The target is a winged helix-turn-helix transcriptional regulator from Paracoccus.

Target sequence: MPDATDRRILRQLLADPELPNAELAERAGVTPASLWRRLDRLREGGVIGGFEARIDWRKLGYEVQVSLRFTLDKTEPRAFDNFIAAARKVPEVTEIQTFLGSVDMRLSVIARDMAHWQQIYRESILTLPHVQDSDALMLVSTIKDVQELPL

Starting binder sequence: DYEVWVPYPLKEGQEKFDKMAEEIKKAGGNKKEILKILEKYRKEVSPNVFLVILHMASKMSKNPEVKKLLSKIFRGLLAYELRNQ

The predicted pose of the binder on its target:
């Protein structure tokens, strides 16, 4: 069971995962040796599961991001299973969501440029099984501060 | 940070983008001709479709002066659309 000191460590780690151990120890009010033992215990116990990267796809050259929404032919018993299996084969699909409502499925798709997106659409999206209807949203901007457009 | 996502009817939007991009390419950097092309398409398609195809044309242009022109127009149009939501 994590104690109060362990919780202080976790709060600092969540706030800044890249803190050097010496600074993390200082902020948590422990010696470096105590920090190391506590981190080791928290990791072995599964409280710290790992770290995840956030990827800015645009900086990797993916200039097109599309959110696709689908309704499926639900008279087919395997519609969701078949759709999901086909969507998982598409490398440019980065996220698959299923819904209970008017939209059945949502895909996130990345592409290098518009020509690449059109190729993915023709070859991998239009061929998805059991689709009754689809629509798309295109990402056109990411606004970084309270001034919505830095013109 | 937040993201601006624009509805884009896929079949019509892709067709209109292809046509506009080809016309801009043929204009060869002629600023007056490019502005005339943009005005034509702005009247021909919905505001959402125009915003997307303008954005994509600005990203895909290989001519630096054309890219700069399209990006400036896109930023102004996006700002206008966001204020008038």
């Amino acid at each position: 069971m994590p104690d109060a000191t362990d919780r202080r460590i976790l709060r600092q780690l969540l706030a800044d995962p890249e803190l050097p151990n010496a600074e993390l120890a200082e902020r948590a009010g422990v010696t470096p040796a105590s920090l190391w033992r506590r981190l080791d215990r928290l990791r072995e116990g599964g409280v710290i599961g790992g770290f995840e990267a956030r990827i800015d796809w645009r900086k990797l050259g993916y200039e097109v991001q599309v959110s696709l929404r689908f309704t499926l032919d639900k008279t087919e018993p395997r519609a969701f299973d078949n759709f999901i299996a086909a969507a998982r084969k598409v490398p440019e699909v980065t996220e698959i969501q299923t819904f209970l409502g008017s939209v059945d499925m949502r895909l996130s798709v990345i592409a290098r440029d518009m020509a690449h997106w059109q190729q993915i659409y023709r070859e991998s999206i239009l061929t998805l099984p059991h689709v009754q209807d689809s629509d798309a949203l295109m990402l056109v901007s990411t606004i970084k501060d309270v001034q919505e457009l830095p013109l | 940070d937040y993201e601006v996502w624009v509805p884009y009817p896929l079949k019509e939007g892709q067709e209109k983008f292809d046509k506009m991009a080809e016309e801009i390419k043929k204009a060869g950097g002629n600023k007056k001709e490019i502005l005339k092309i943009l005005e034509k398409y702005r009247k021909e398609v919905s505001p959402n479709v125009f915003l997307v195809i303008l954005h994509m044309a600005s990203k895909m242009s290989k001519n630096p002066e054309v890219k700069k022109l399209l990006s400036k127009i896109f930023r102004g149009l996006l700002a206008y659309e966001l204020r008038n939501q």

All structures and binding outcomes described here are computational predictions, and none has been measured.

## Trial 1: V4->A

The binder's V4, in its first strand, formed backbone hydrogen bonds with the target's V140 and S141 and rested against both, as well as I143. Shortening it to alanine was predicted to be deleterious, and the starting design remained the reference. The variant could not be placed reliably on the target. Alanine can make the same backbone bonds, but it offers less nonpolar surface and favors strands less than valine does, and either loss may have mattered.

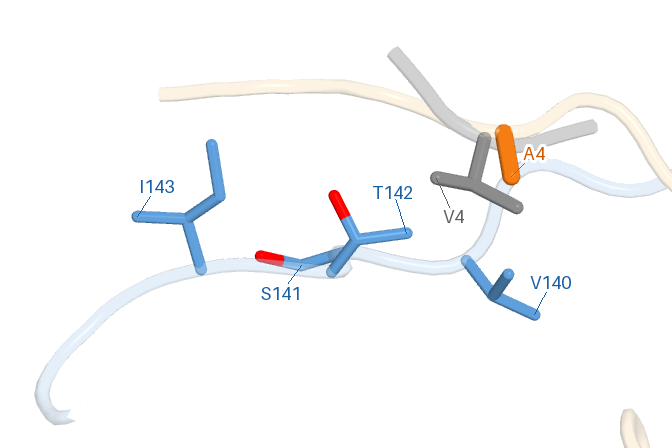
V4->A beside target V140, S141, T142 and I143, with the old side chain gray, the new one orange and target residues blue. In every panel, a dashed line is a polar contact in that particular model; only those that persist from model to model count as bonds in the text.

## Trial 2: Y8->F

Further along the binder strand, Y8 touched target M114 and M138 and made a backbone hydrogen bond with A136. Predicted binding improved with phenylalanine, and this variant became the reference. F8 kept the backbone bond and the M138 contact but lay against A136 instead of M114. Nearby, binder L10 shifted from target W117 and A136 toward L68, S134 and D135. A ring without a hydroxyl to solvate probably suited these nonpolar surroundings better.

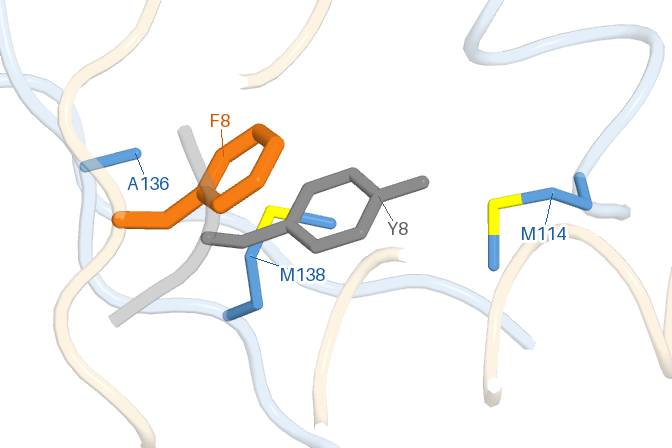
Y8->F with target M114, A136 and M138.

## Trial 3: F17->Y

In the reference, F17 of the binder's first helix leaned on target Q118. Adding a hydroxyl was predicted to be neutral, so phenylalanine stayed. Y17 touched the same glutamine, and the hydroxyl apparently found no partner that would reward it.

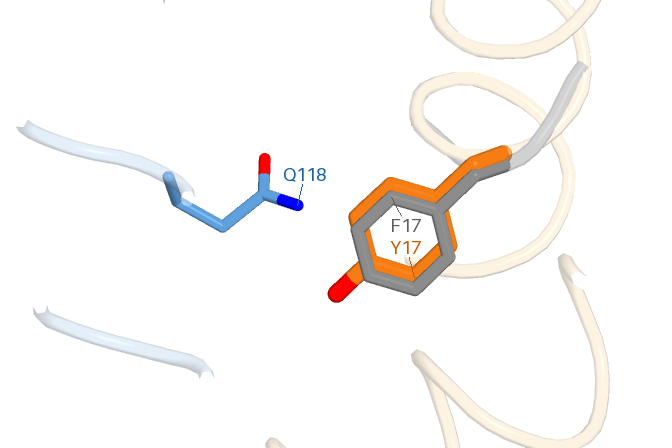
F17->Y next to target Q118.

## Trial 4: Y2->L/L78->M

Y2, in the binder's opening loop, lay against target I143 and shared a backbone hydrogen bond with it. L78, in the fourth helix, only grazed target V140 and S141. The pair was strongly disfavored by the calculation and was dropped. Both new residues kept their predecessors' contacts, although binder F8 and L10 rearranged. These contacts do not explain so large a loss, and neither mutation can be singled out.

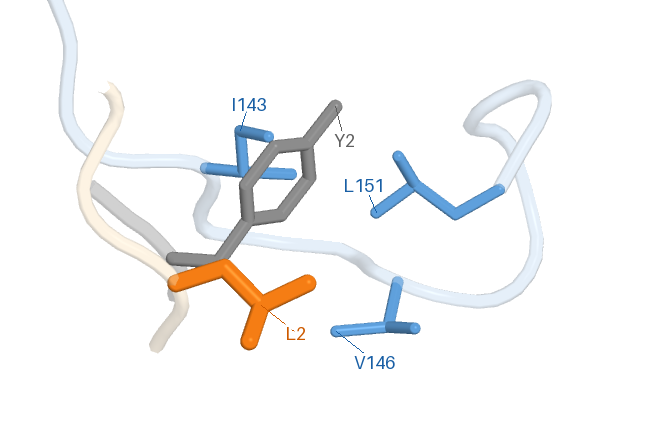
Y2->L with target I143, V146 and L151.

## Trial 5: V52->P

From the binder's third helix, V52 reached target M138. Proline here was predicted to be severely damaging, and the reference was retained. No dependable binding arrangement emerged. Proline lacks the amide hydrogen used in helical hydrogen bonding and restricts the backbone, so it may have distorted a helix that supports the binding face.

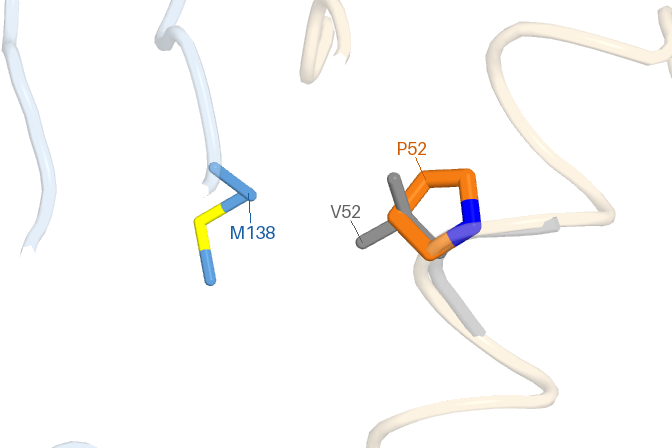
V52->P near target M138, with the variant overlaid on the earlier design's pose.

## Trial 6: F17->W

This trial enlarged the binder's F17 ring, which rested on target Q118. Tryptophan was inferior by the score and was not kept. W17 touched target M114 instead, while binder F8 moved from A136 to M114 and L10 left S134 and D135 for W117 and A136. Since tyrosine had been tolerated, the position seemed to accept a small addition, whereas the bulkier indole probably displaced its neighbors.

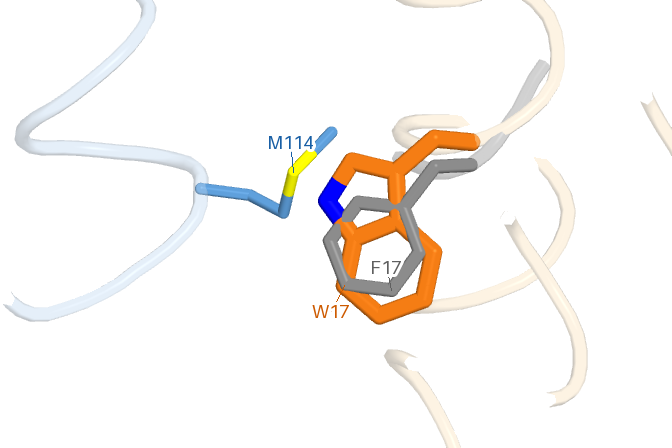
F17->W with target M114, the old binder superimposed on the new pose.

## Trial 7: M60->S/L78->Q

Binder M60, in the third helix, covered target M114, A115 and Q118, while L78 brushed V140 and S141. With both made polar, predicted binding was sharply reduced, and the reference stood. S60 made no lasting contact with the target, and Q78 gained a hydrogen bond to S141. That bond may have been poor compensation for the lost nonpolar surface, though the trial did not separate the two mutations.

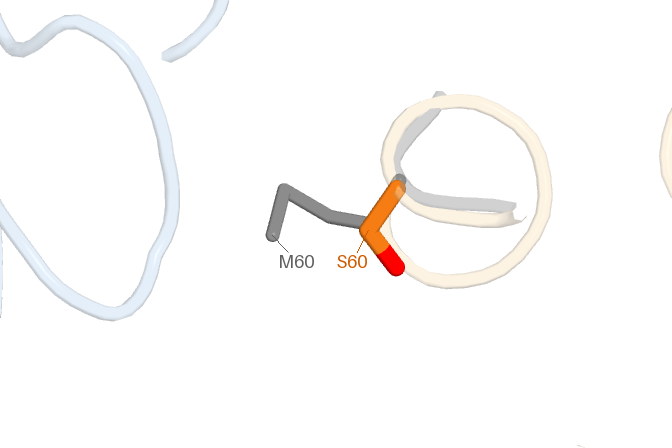
M60->S, with the old binder superimposed on the new pose and no target residue close enough to draw.

## Trial 8: E3->K

E3, in the binder strand, lay against target L139. The calculation disfavored reversing its charge, so glutamate was kept. K3 still touched L139 and also reached T142, while binder F8 lost its side-chain contact with A136. An added contact was thus no guarantee of improvement. The positive charge may have been less suitable here, but the contacts identified no specific repulsion.

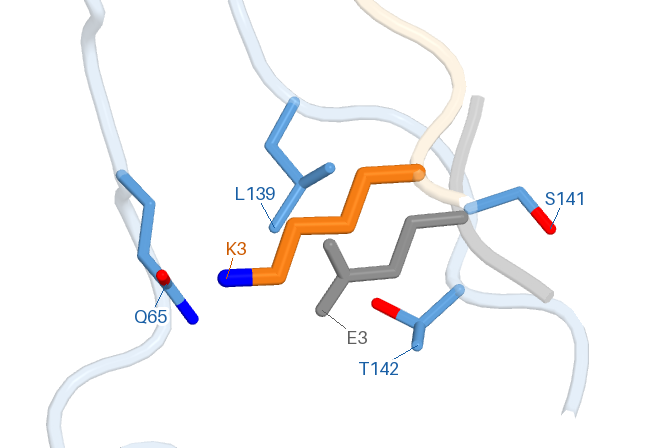
E3->K among target Q65, L139, S141 and T142.

## Trial 9: F8->I

The binder's F8 made a backbone hydrogen bond with target A136 and nestled against A136 and M138. Isoleucine was predicted to be highly deleterious and was discarded. The variant had no well-defined position on the target. Both tyrosine and phenylalanine had supported a modelled complex, which suggests that the site needed a broad, flat ring that a branched aliphatic side chain could not replace.

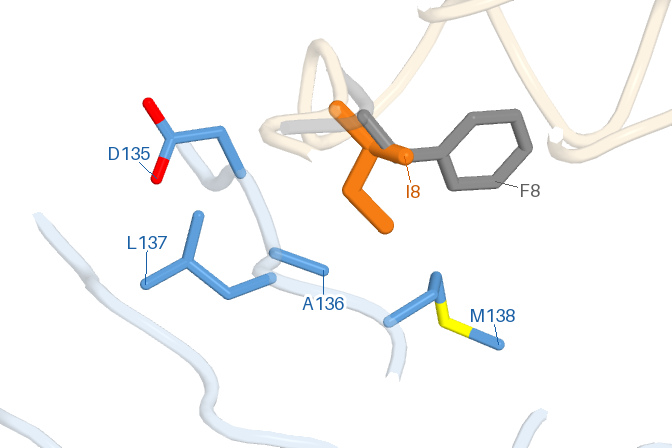
F8->I with target D135, A136, L137 and M138, the variant overlaid on the earlier design's pose.

## Trial 10: Y2->E/Q14->M

Binder Y2 held target I143 through a backbone bond and side-chain contact. Q14, in the first helix, hydrogen-bonded to target W117 and Q118 and touched Y121. The double mutant was superior by the score and became the reference. E2 preserved the I143 interactions, and M14 gave up the hydrogen bonds to lie against W117 and Y121. Binder L10 regained W117 and A136, and D18 formed a hydrogen bond to Q118. Flexible, nonpolar methionine plausibly suited the aromatic patch, but either mutation could have supplied the gain.

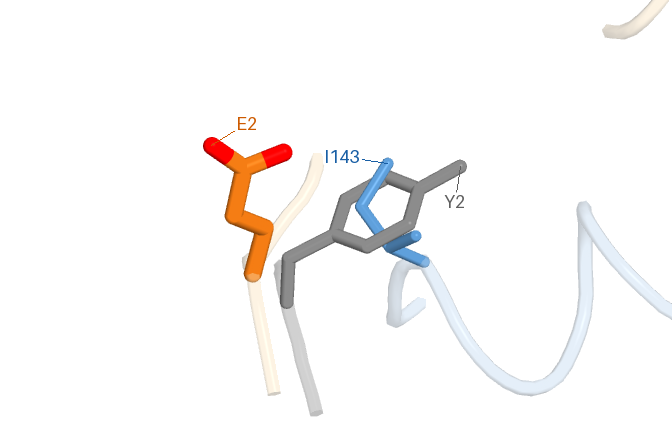
Y2->E beside target I143.

## Trial 11: V4->Q

Binder V4 still paired with the backbone of target V140 and S141 and touched those residues and I143. Glutamine reduced predicted binding, leaving the reference in place. Q4 retained only its backbone bonding to V140. Together with the alanine result, this suggested that valine's compact, branched, nonpolar shape helped hold the two strands together.

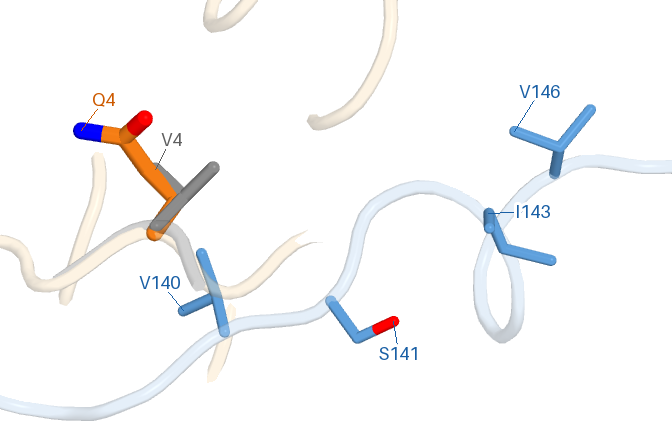
V4->Q with target V140, S141, I143 and V146.

## Trial 12: M60->L

The binder's M60 now contacted target M114 and A115. Leucine was predicted to be tolerated, with no real gain, and was not adopted. L60 kept both contacts and added Q118, while binder L10 lost W117. A nonpolar side chain of similar size could apparently do the same job as methionine.

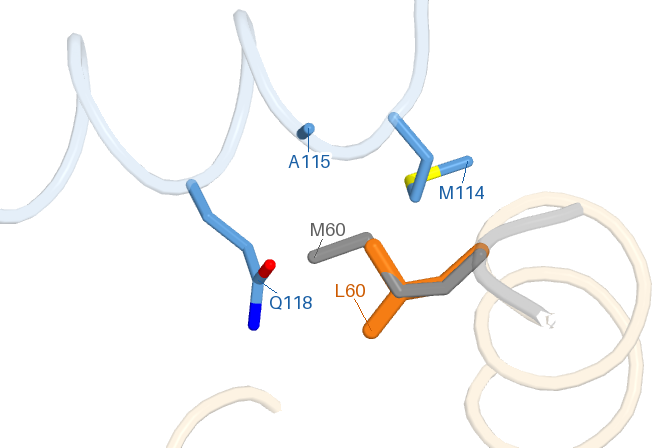
M60->L against target M114, A115 and Q118.

## Trial 13: V6->L/R83->Y

V6, in the binder strand, made a backbone hydrogen bond with target M138 and touched V140. R83, in the fourth helix, had no persistent target contact. Predicted binding was essentially unchanged, and neither mutation was carried forward. L6 reproduced valine's interactions, and Y83 also stayed clear of the target. Position 6 seemed to have room for a slightly larger hydrophobic residue.

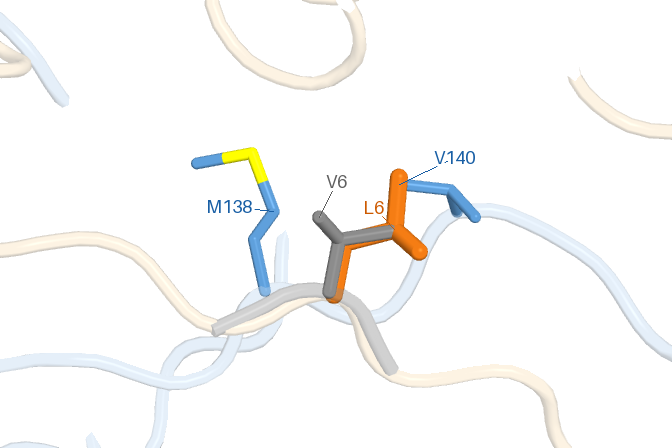
V6->L with target M138 and V140.

## Trial 14: E2->K/V6->T

Binder E2 was backbone-bonded to target I143 and lay against it, while V6 bonded to M138 and touched V140. This combination was far inferior by the score and was set aside. K2 kept the I143 interactions. T6 kept its backbone bond but lost the V140 contact. Replacing a methyl with a hydroxyl may have weakened that nonpolar fit, and lysine may have been unwelcome near target K144, but their contributions could not be separated.

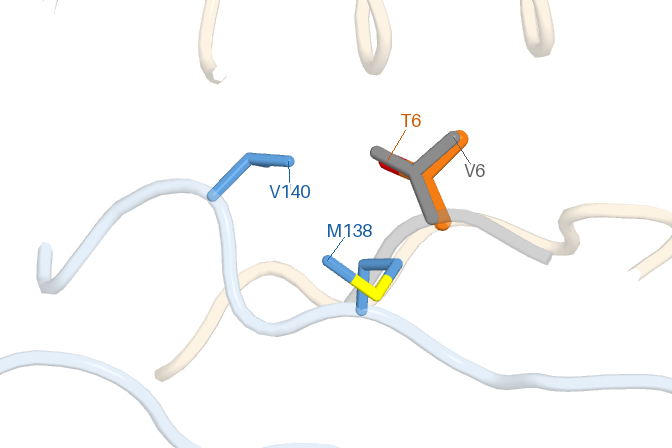
V6->T with target M138 and V140.

## Trial 15: F17->Y/F74->W

Binder F17 rested on target Q118, and F74, in the fourth helix, on V140. Together the mutations were predicted to be very damaging, so the reference was unchanged. Y17 moved to target M114, W74 touched S141 as well as V140, and binder L10 lost L68 and S134. Tyrosine alone had been neutral in trial 3, making the bulk of W74 the likelier cause. That earlier test used a different reference, however, so a combined effect remained possible.

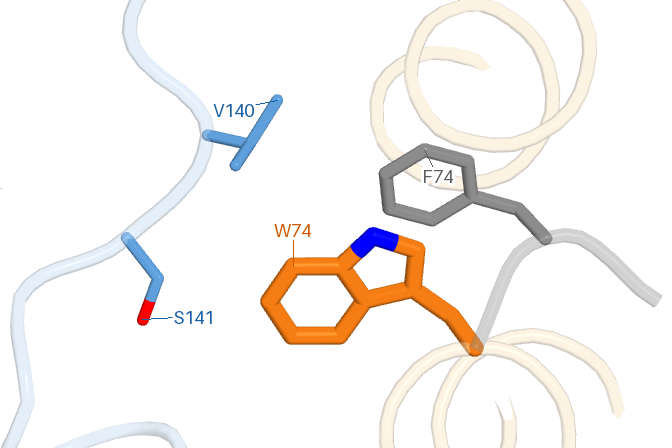
F74->W beside target V140 and S141.

## Trial 16: P7->S

P7, within the binder strand, touched target L137. Serine was predicted to be beneficial, and this variant became the reference. S7 exchanged the L137 contact for a hydrogen bond to target D135, and binder V52 recovered a contact with M138 that it had lost in trial 10. A hydroxyl is a natural partner for aspartate, and removing proline's rigid ring may also have let the strand settle more comfortably.

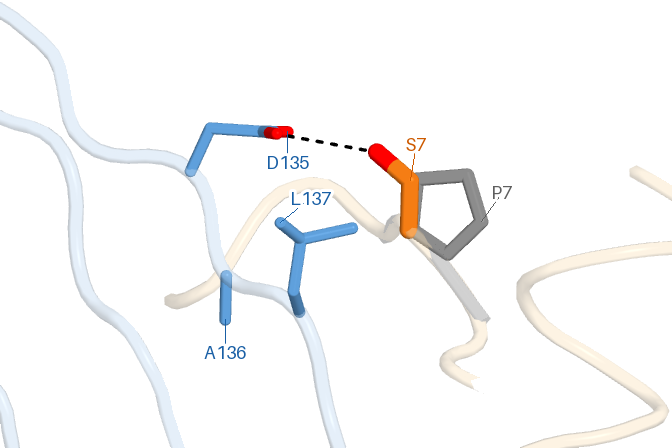
P7->S with target D135, A136 and L137.

## The final design

The best design overall carried Y2->E/P7->S/Y8->F/Q14->M. It was far superior to the starting binder by the score, and its interface was modelled with confidence.

Final binder sequence: DEEVWVSFPLKEGMEKFDKMAEEIKKAGGNKKEILKILEKYRKEVSPNVFLVILHMASKMSKNPEVKKLLSKIFRGLLAYELRNQ

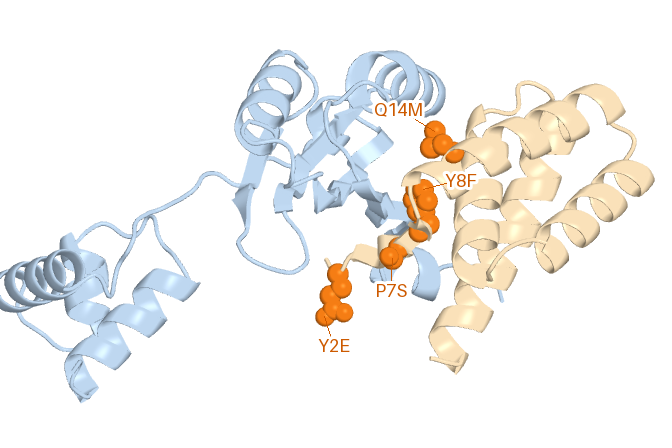
The whole final complex, with the target pale blue, the binder pale orange and side chains that differ from the start shown as orange spheres.

## What this target wants from a binder

The predictions favor a binder that runs alongside the target's strand, making backbone hydrogen bonds from binder positions 2, 4, 6, 8 and 10 to target I143, S141/V140, M138, A136 and S134, respectively. The preferred side chains are valine at 4, valine or leucine at 6, serine at 7 facing target D135, and phenylalanine at 8. Glutamate is favored over lysine at 3. Binder W5 and L10 also make broad contact, though neither was varied.

Around this strand, the models favor nonpolar cover from the binder's helices: M14 against target W117 and Y121, V52 at M138, methionine or leucine at 60 over M114 and A115, and F74 and L78 at V140. Phenylalanine or tyrosine suits position 17 beside target Q118, while binder D18 hydrogen-bonds to Q118 and forms a salt bridge with R122. The support for E2 and M14 applies to them as a pair.

The calculations argue against a smaller or polar residue at binder position 4, isoleucine at 8, tryptophan at 17 and proline at 52. Polar residues at 6, 60 and 78, lysine or leucine at 2, methionine at 78 and tryptophan at 74 also call for caution, although each was disfavored only as part of a double mutation.